The target was a response regulatory domain-containing protein from an unclassified Loktanella, possibly a single domain of it.

Target sequence: MGHAGRNTRALIVEPDADLGRLWARHLEHLDIDVVLTATAPAAVTALEAGGFDVIVINLEQDNGSALAVADVASLRHPRANVVFVTSGRFFSDGSIFAFSGNARMMVQSTTPPDDLAQIVRHYGSGVSPADAVPQSPAKD

Starting minibinder: DSEEKRIIKLIIERFRMIEELMKMKGKNKKDEKEKEKIAVLIKYLINAAEFLIKEFEKLPDDEEGKEILKIFKKMLKKIKKKLKQ

This is the structural model for those sequences.
């Protein structure tokens, strides 16, 4: 459950439209607002608009653009966490974490959608670093 | 501008990683699985550098920034030429 006033907002970058919609539906059941994109250029355009708390990126995107999206995410959303999804090929050993400073978690694409949704909710809550110092509007 | 500095640093880091991987690929001629993994990593790094250069190009440019952009585009072109040969 996020802070009062707005839902956690997630960007999903997944070329498989059926899989992307499946994940989006499970996140939406957790009151997470989802922007679903299938390509790196669409993801970059979405990142320019801003407002994401967590970014979910399929590592096996067409033409190998997953790191590009993660880099743009680190520039536009330095406090947002990145969750990578993999089918277990070249990056299942975690080597991609050496290239991305905002990557927090890597999950298999076969991860049950409910489990993935909980992981995304966790990293969308600003867990690490949890620097959610409220501005003092609550001083009455 | 801290955004400009962050983009420049990241682009340079991606180029450094590409150069290191290209050296490793040349030294590791016997292991086809490792060469394939290196080739995939290089592809991902090139794509990242391309997108970062586009992000750098969007920033307000002064004369120094224009020269840096020209250098980055030239380096990327040189790397791509080496890999296509």
């Amino acid at each position: 459950m996020g802070h009062a006033g707005r839902n956690t907002r997630a960007l999903i970058v997944e070329p498989d439209a059926d899989l992307g919609r499946l994940w989006a539906r499970h996140l939406e059941h957790l009151d997470i607002d989802v922007v679903l994109t299938a390509t790196a250029p669409a993801a970059v355009t979405a990142l320019e608009a801003g407002g994401f708390d967590v970014i979910v990126i399929n590592l096996e995107q067409d033409n190998g653009s997953a790191l590009a999206v993660a880099d743009v995410a680190s520039l536009r959303h330095p406090r947002a966490n990145v969750v990578f999804v993999t089918s277990g090929r070249f990056f299942s050993d975690g080597s991609i974490f050496a290239f991305s400073g905002n990557a927090r978690m890597m999950v298999q694409s076969t991860t049950p959608p409910d489990d993935l949704a909980q992981i995304v909710r966790h990293y969308g809550s600003g867990v690490s670093p949890a620097d959610a110092v409220p501005q003092s509007p609550a001083k009455d | 501008d801290s955004e400009e500095k962050r983009i420049i640093k990241l682009i340079i880091e991606r180029f450094r990683m590409i150069e290191e991987l290209m050296k490793m690929k040349g030294k590791n001629k016997k292991d086809e699985k490792e060469k394939e993994k290196i080739a995939v990593l290089i592809k991902y790094l090139i794509n990242a550098a391309e997108f970062l250069i586009k992000e750098f190009e969007k920033l307000p440019d002064d004369e120094e920034g224009k020269e840096i952009l020209k250098i980055f585009k030239k380096m990327l072109k040189k790397i791509k030429k080496k890999l296509k040969q």

All structures here were computed, not measured, so every effect on binding is a prediction drawn from them.

The first step put lysine in place of the binder's Glu13, in helix 1. Relative to the starting design, predicted affinity was lowered. Neither side chain kept steady contact with the target, so the interface offered no explanation for the cost of this charge reversal. The starting design remained the parent.

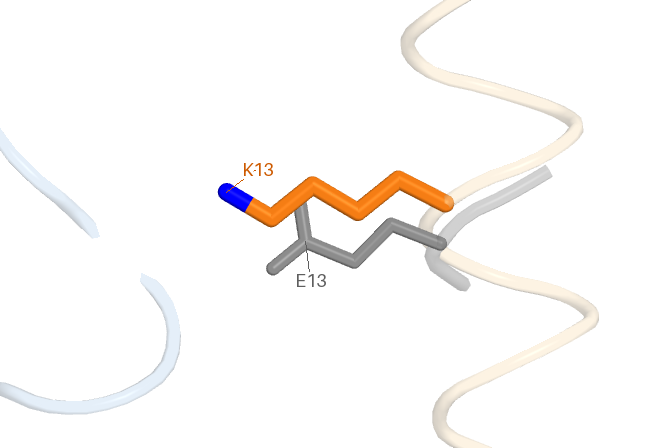
Lysine in place of Glu13, with no target residue near enough to draw; close-ups show old side chains in gray, new ones in orange and target residues in blue. The close-ups each come from a single predicted structure, whose polar contacts are dashed; only those that persist from model to model count as bonds in the text.

With glutamate in place of Lys43, in the binder's helix 2, modelled binding was severely impaired. The lysine had only grazed the target's Asn63 and Gly64, yet the variant could not be docked with confidence. A negative charge may have been unwelcome near a target surface bearing several acidic residues.

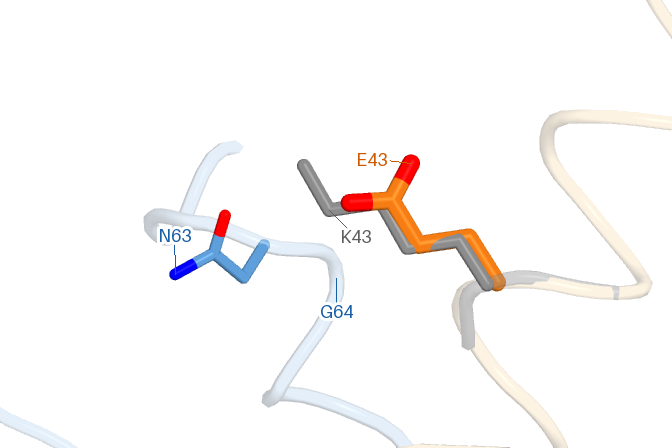
Glutamate in place of Lys43, with target Asn63 and Gly64.

The next variant carried tyrosine in place of Arg14, in helix 1, and histidine in place of Ile79, in helix 3. In silico, its affinity declined steeply. Arginine had formed a salt bridge with the target's Asp71 and a hydrogen bond to the backbone of its Phe99. Tyrosine hydrogen-bonded to Asp71 and rested on the target's Leu67, but supplied no charge. Position 79 made no steady contact in either form. The lost salt bridge was a plausible cause, although the two swaps could not be separated.

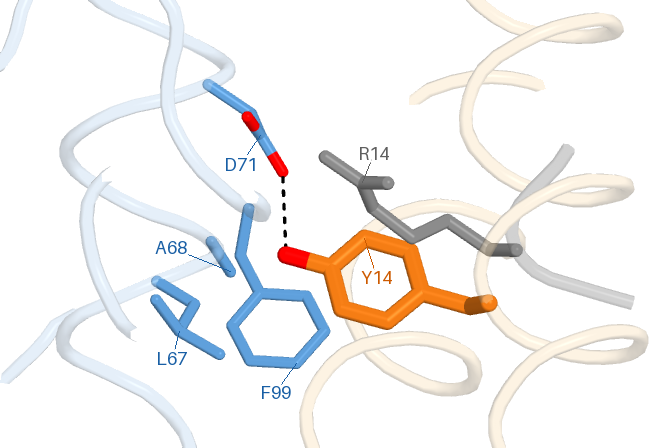
Tyrosine in place of Arg14, with target Leu67, Ala68, Asp71 and Phe99.

If asparagine stood in place of Leu52, in helix 2, binding was likely to be poorer. Leucine had lain against the target's Asp71 and Leu75. Asparagine added a hydrogen bond to the former but let go of the latter, suggesting that the nonpolar contact was worth more.

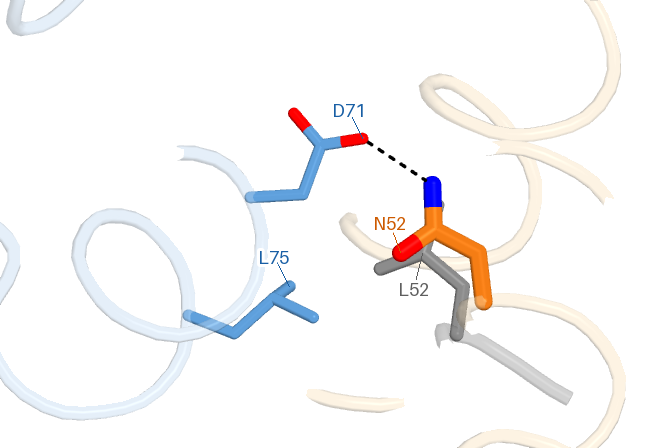
Asparagine in place of Leu52, with target Asp71 and Leu75.

When valine was put in place of Leu52, the hold on the target was predicted to strengthen. Valine kept both of leucine's contacts, and the binder's Glu55 now also reached the target's Leu75. A shorter side chain that stayed hydrophobic perhaps allowed a closer fit. This variant became the parent.

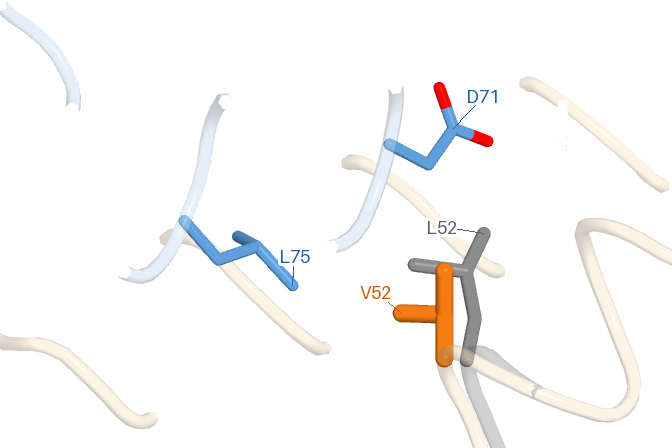
Valine in place of Leu52, with target Asp71 and Leu75.

Next came phenylalanine in place of Tyr44, in helix 2. Computed affinity was raised over the parent's. Removing the hydroxyl cost a hydrogen bond to the backbone of the target's Leu59, but the ring stayed against target Gly64, Leu67 and Phe91 and gained Phe90. This largely hydrophobic patch seemed to value packing above the polar bond. The swap was carried forward.

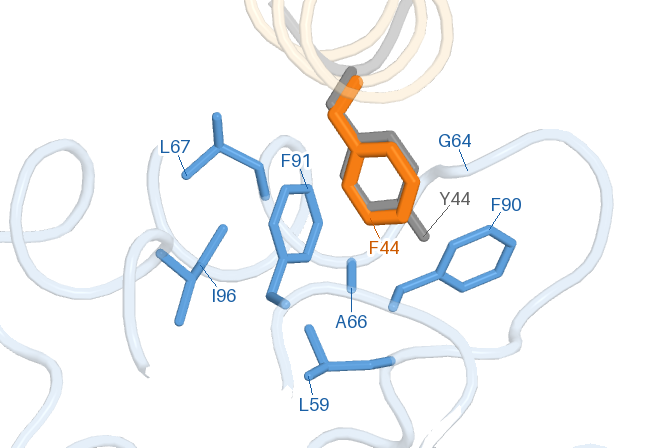
Phenylalanine in place of Tyr44, with target Leu59, Gly64, Leu67, Phe90 and Phe91 among those drawn.

With isoleucine in place of Leu10, in helix 1, predicted binding was badly impaired. Leucine had rested on the target's Asp71 and Leu75, whereas its isomer yielded no reliable complex. Branching nearer the backbone may have been the wrong shape here.

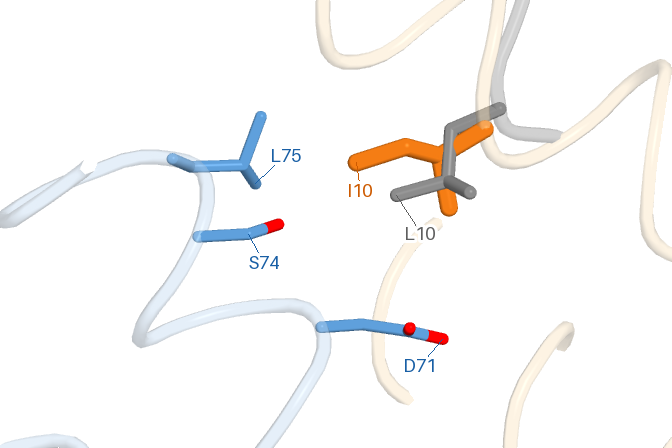
Isoleucine in place of Leu10, with target Asp71, Ser74 and Leu75.

For arginine in place of Val40, in helix 2, computed affinity fell far below the parent's. Both side chains touched the target's Phe90, so the contacts left the loss unexplained. Repulsion from the target's neighbouring Arg89 was one possibility.

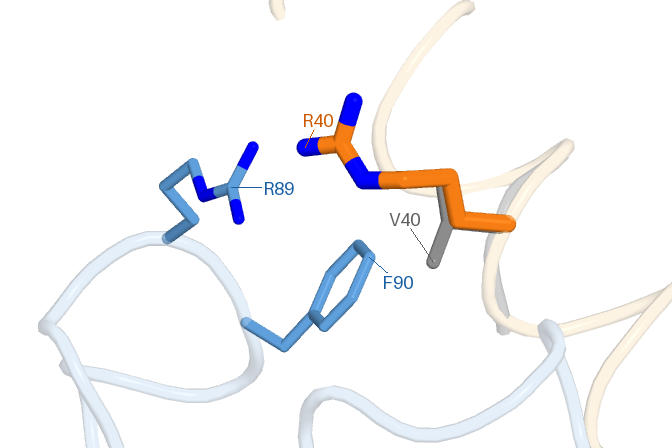
Arginine in place of Val40, with target Arg89 and Phe90.

If lysine stood in place of Arg14, binding was expected to be much poorer. Lysine preserved the salt bridge to the target's Asp71 and the hydrogen bond to its Phe99 backbone, but lost arginine's packing on target Leu67. Tyrosine had earlier offered that packing without the charge. The site appeared to need both, as arginine's long chain and flat guanidinium group could provide.

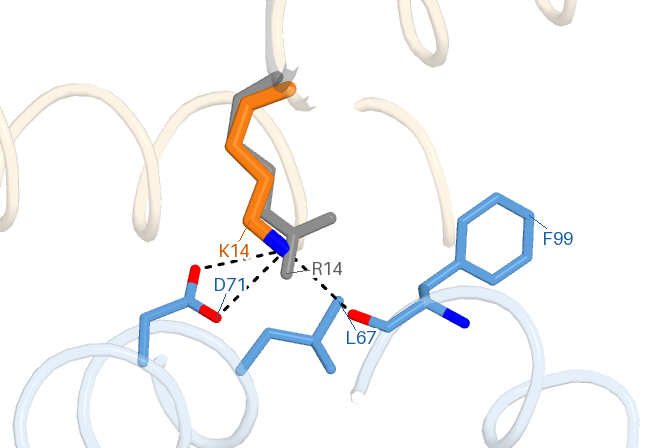
Lysine in place of Arg14, with target Leu67, Asp71 and Phe99.

When lysine was introduced in place of Leu41, in helix 2, the modelled association strengthened. Like leucine, it lay against the target's Phe91 and Phe99, and it added a salt bridge to target Asp93. Its hydrocarbon stem apparently did leucine's work while its amine reached a new partner. The variant became the parent.

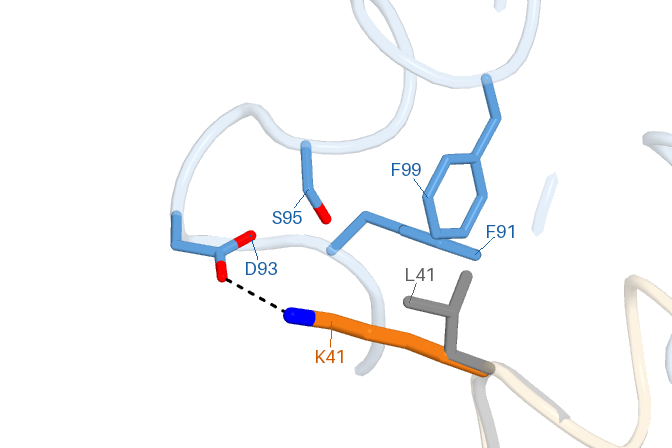
Lysine in place of Leu41, with target Phe91, Asp93, Ser95 and Phe99.

One step combined histidine in place of Ala48 with methionine in place of Phe51, both in helix 2. Predicted affinity was greatly lowered, and no dependable binding mode emerged. Alanine had sat against the target's Leu67 and Ala68, while phenylalanine had spanned target Ala40, Val44, Ala68 and Val72. Crowding at the first site, loss of the ring at the second, or both could have been responsible.

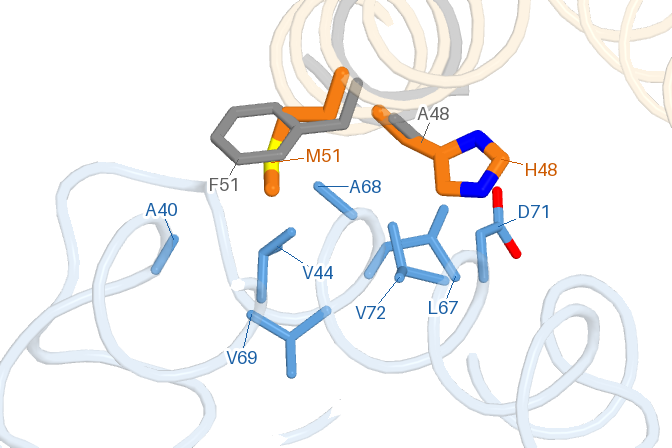
Histidine in place of Ala48 and methionine in place of Phe51, laid onto the parent's pose, with target Ala40, Val44, Leu67, Ala68 and Val72 among those drawn.

With lysine in place of Ala48 as the only swap, modelled binding was heavily impaired. The position of the binder on the target again became uncertain. A long, charged side chain probably could not fit where a methyl group had met the target's Leu67 and Ala68.

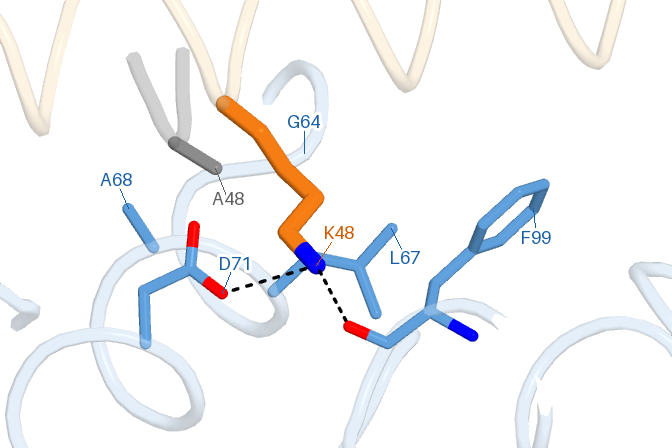
Lysine in place of Ala48, with target Gly64, Leu67, Ala68, Asp71 and Phe99.

In silico, methionine in place of Phe44 gave an affinity below the parent's. It kept the target's Gly64 and Phe91 but lost its Leu67 and Phe90. Hydrophobicity alone seemed insufficient, since the flexible chain covered less of the patch than the ring had.

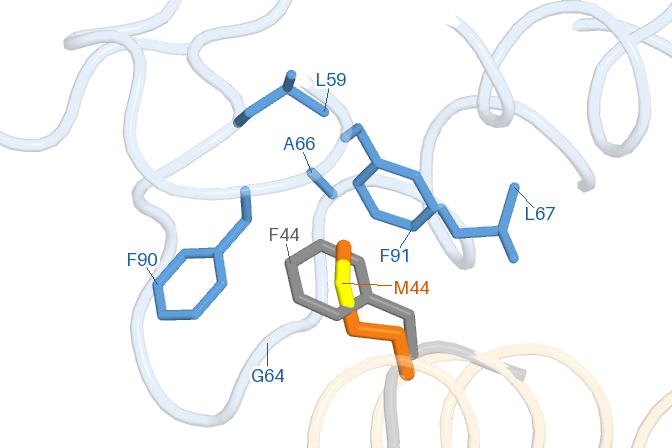
Methionine in place of Phe44, with target Gly64, Leu67, Phe90 and Phe91 among those drawn.

If arginine stood in place of Lys43, binding was likely to be comparable. Lysine had leaned on the target's Asn63 in this parent, and arginine merely brushed target Asn63, Gly64 and Phe90. Together with the glutamate result, this suggested that charge mattered more than shape at this position. Lysine was retained.

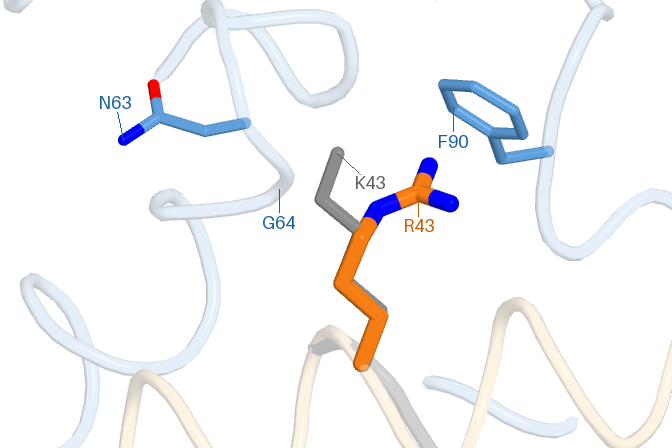
Arginine in place of Lys43, with target Asn63, Gly64 and Phe90.

When tyrosine in place of Glu3 was paired with asparagine in place of Met17, both in helix 1, binding was predicted to strengthen. Glutamate had made no steady contact in the parent, whereas tyrosine settled on the target's Leu75. Asparagine, like methionine, touched the target's Phe99. The binder's Arg6 gained packing on Leu75 and a hydrogen bond to the backbone of target Ser74, and its Arg14 took up packing on Phe99 as its Lys41 gave that up. Fuller coverage of Leu75 may have helped, but neither swap was tested alone. Both passed into the new parent.

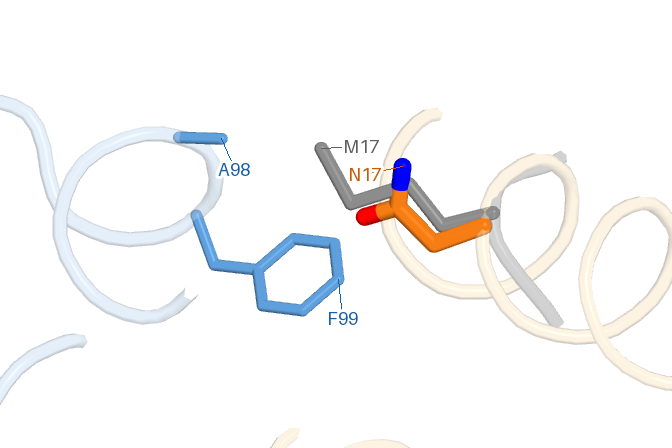
Asparagine in place of Met17, with target Ala98 and Phe99.

Another step put tryptophan in place of Ala48. Relative to the parent, computed affinity was sharply lowered. Tryptophan kept alanine's contacts, reached the target's Gly64 and hydrogen-bonded to its Asp71. However, the binder's Arg6 lost its hydrogen bond to the backbone of target Leu75, its Leu10 came off that residue, and its Leu45 came off target Leu67. The bulky ring seemed to win local contacts by displacing others.

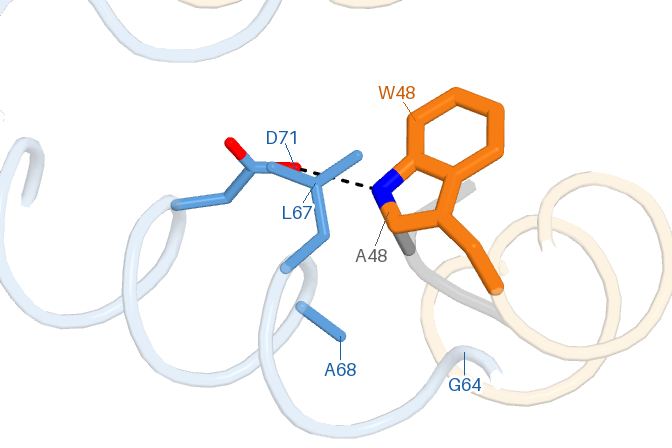
Tryptophan in place of Ala48, with target Gly64, Leu67, Ala68 and Asp71.

With histidine in place of Lys58, in helix 2, predicted binding was greatly impaired, leaving no trustworthy arrangement of the two chains. Lysine had formed a salt bridge with the target's Glu48, despite lying near its like-charged Arg76. Histidine, shorter and mostly neutral, presumably could not sustain that pairing.

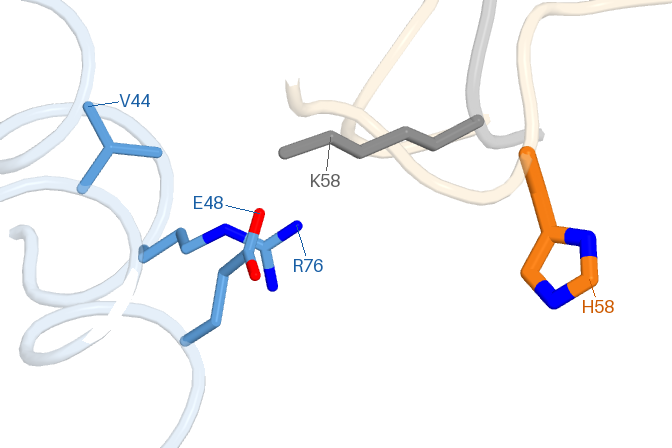
Histidine in place of Lys58, laid onto the parent's pose, with target Val44, Glu48 and Arg76.

For lysine in place of Val52, affinity in silico declined steeply. Lysine still touched the target's Leu75 but lost valine's contact with its Asp71, forming no salt bridge there. The binder's Ile7 also slipped off Leu75, and its Phe51 off target Ala40. As with asparagine, a polar group seemed ill suited to this position, and valine stayed.

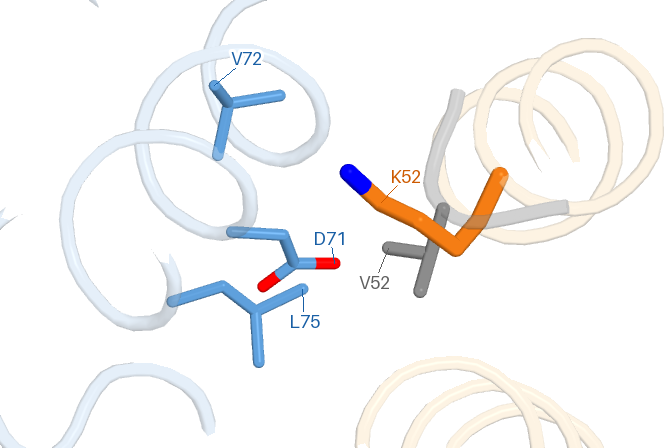
Lysine in place of Val52, with target Asp71, Val72 and Leu75.

The best design therefore carried Tyr3, Asn17, Lys41, Phe44 and Val52. It was predicted to bind far better than the starting design, through a confidently modelled interface.

Final sequence: DSYEKRIIKLIIERFRNIEELMKMKGKNKKDEKEKEKIAVKIKFLINAAEFVIKEFEKLPDDEEGKEILKIFKKMLKKIKKKLKQ

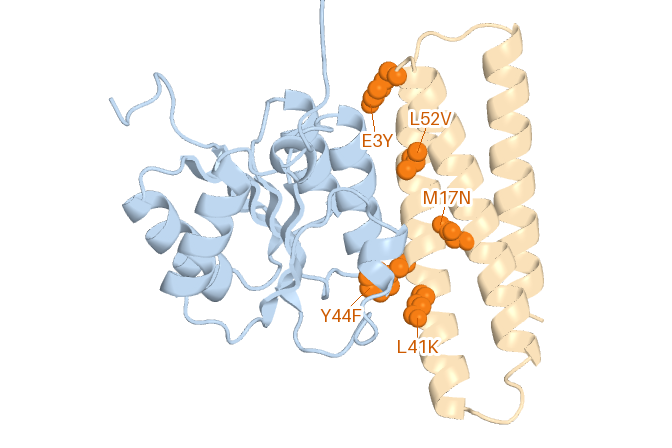
The whole final complex, with the target in pale blue, the binder in pale orange and side chains that differ from the start as orange spheres.

The predictions favored a closely fitted hydrophobic core on the binder's helices 1 and 2. It comprised phenylalanine at 44 against the target's Leu67, Phe90 and Phe91, alanine at 48 against its Leu67 and Ala68, and leucine at 10 and valine at 52 against its Asp71 and Leu75. The binder's Val40 rested on target Phe90, and its Phe51 on target Ala40, Val44 and Ala68. Tyrosine at 3 and asparagine at 17 were supported only as a pair.

Around this core, the predictions favored positive side chains: arginine at 14 for the target's Asp71, lysine at 41 for its Asp93, lysine at 58 for its Glu48, and either lysine or arginine at 43. They disfavored bulk at 48, polar groups at 52, methionine at 44, arginine at 40, glutamate at 43 and histidine at 58. Lysine at 13, off the interface, was also disfavored, as were even the conservative swaps to isoleucine at 10 and lysine at 14.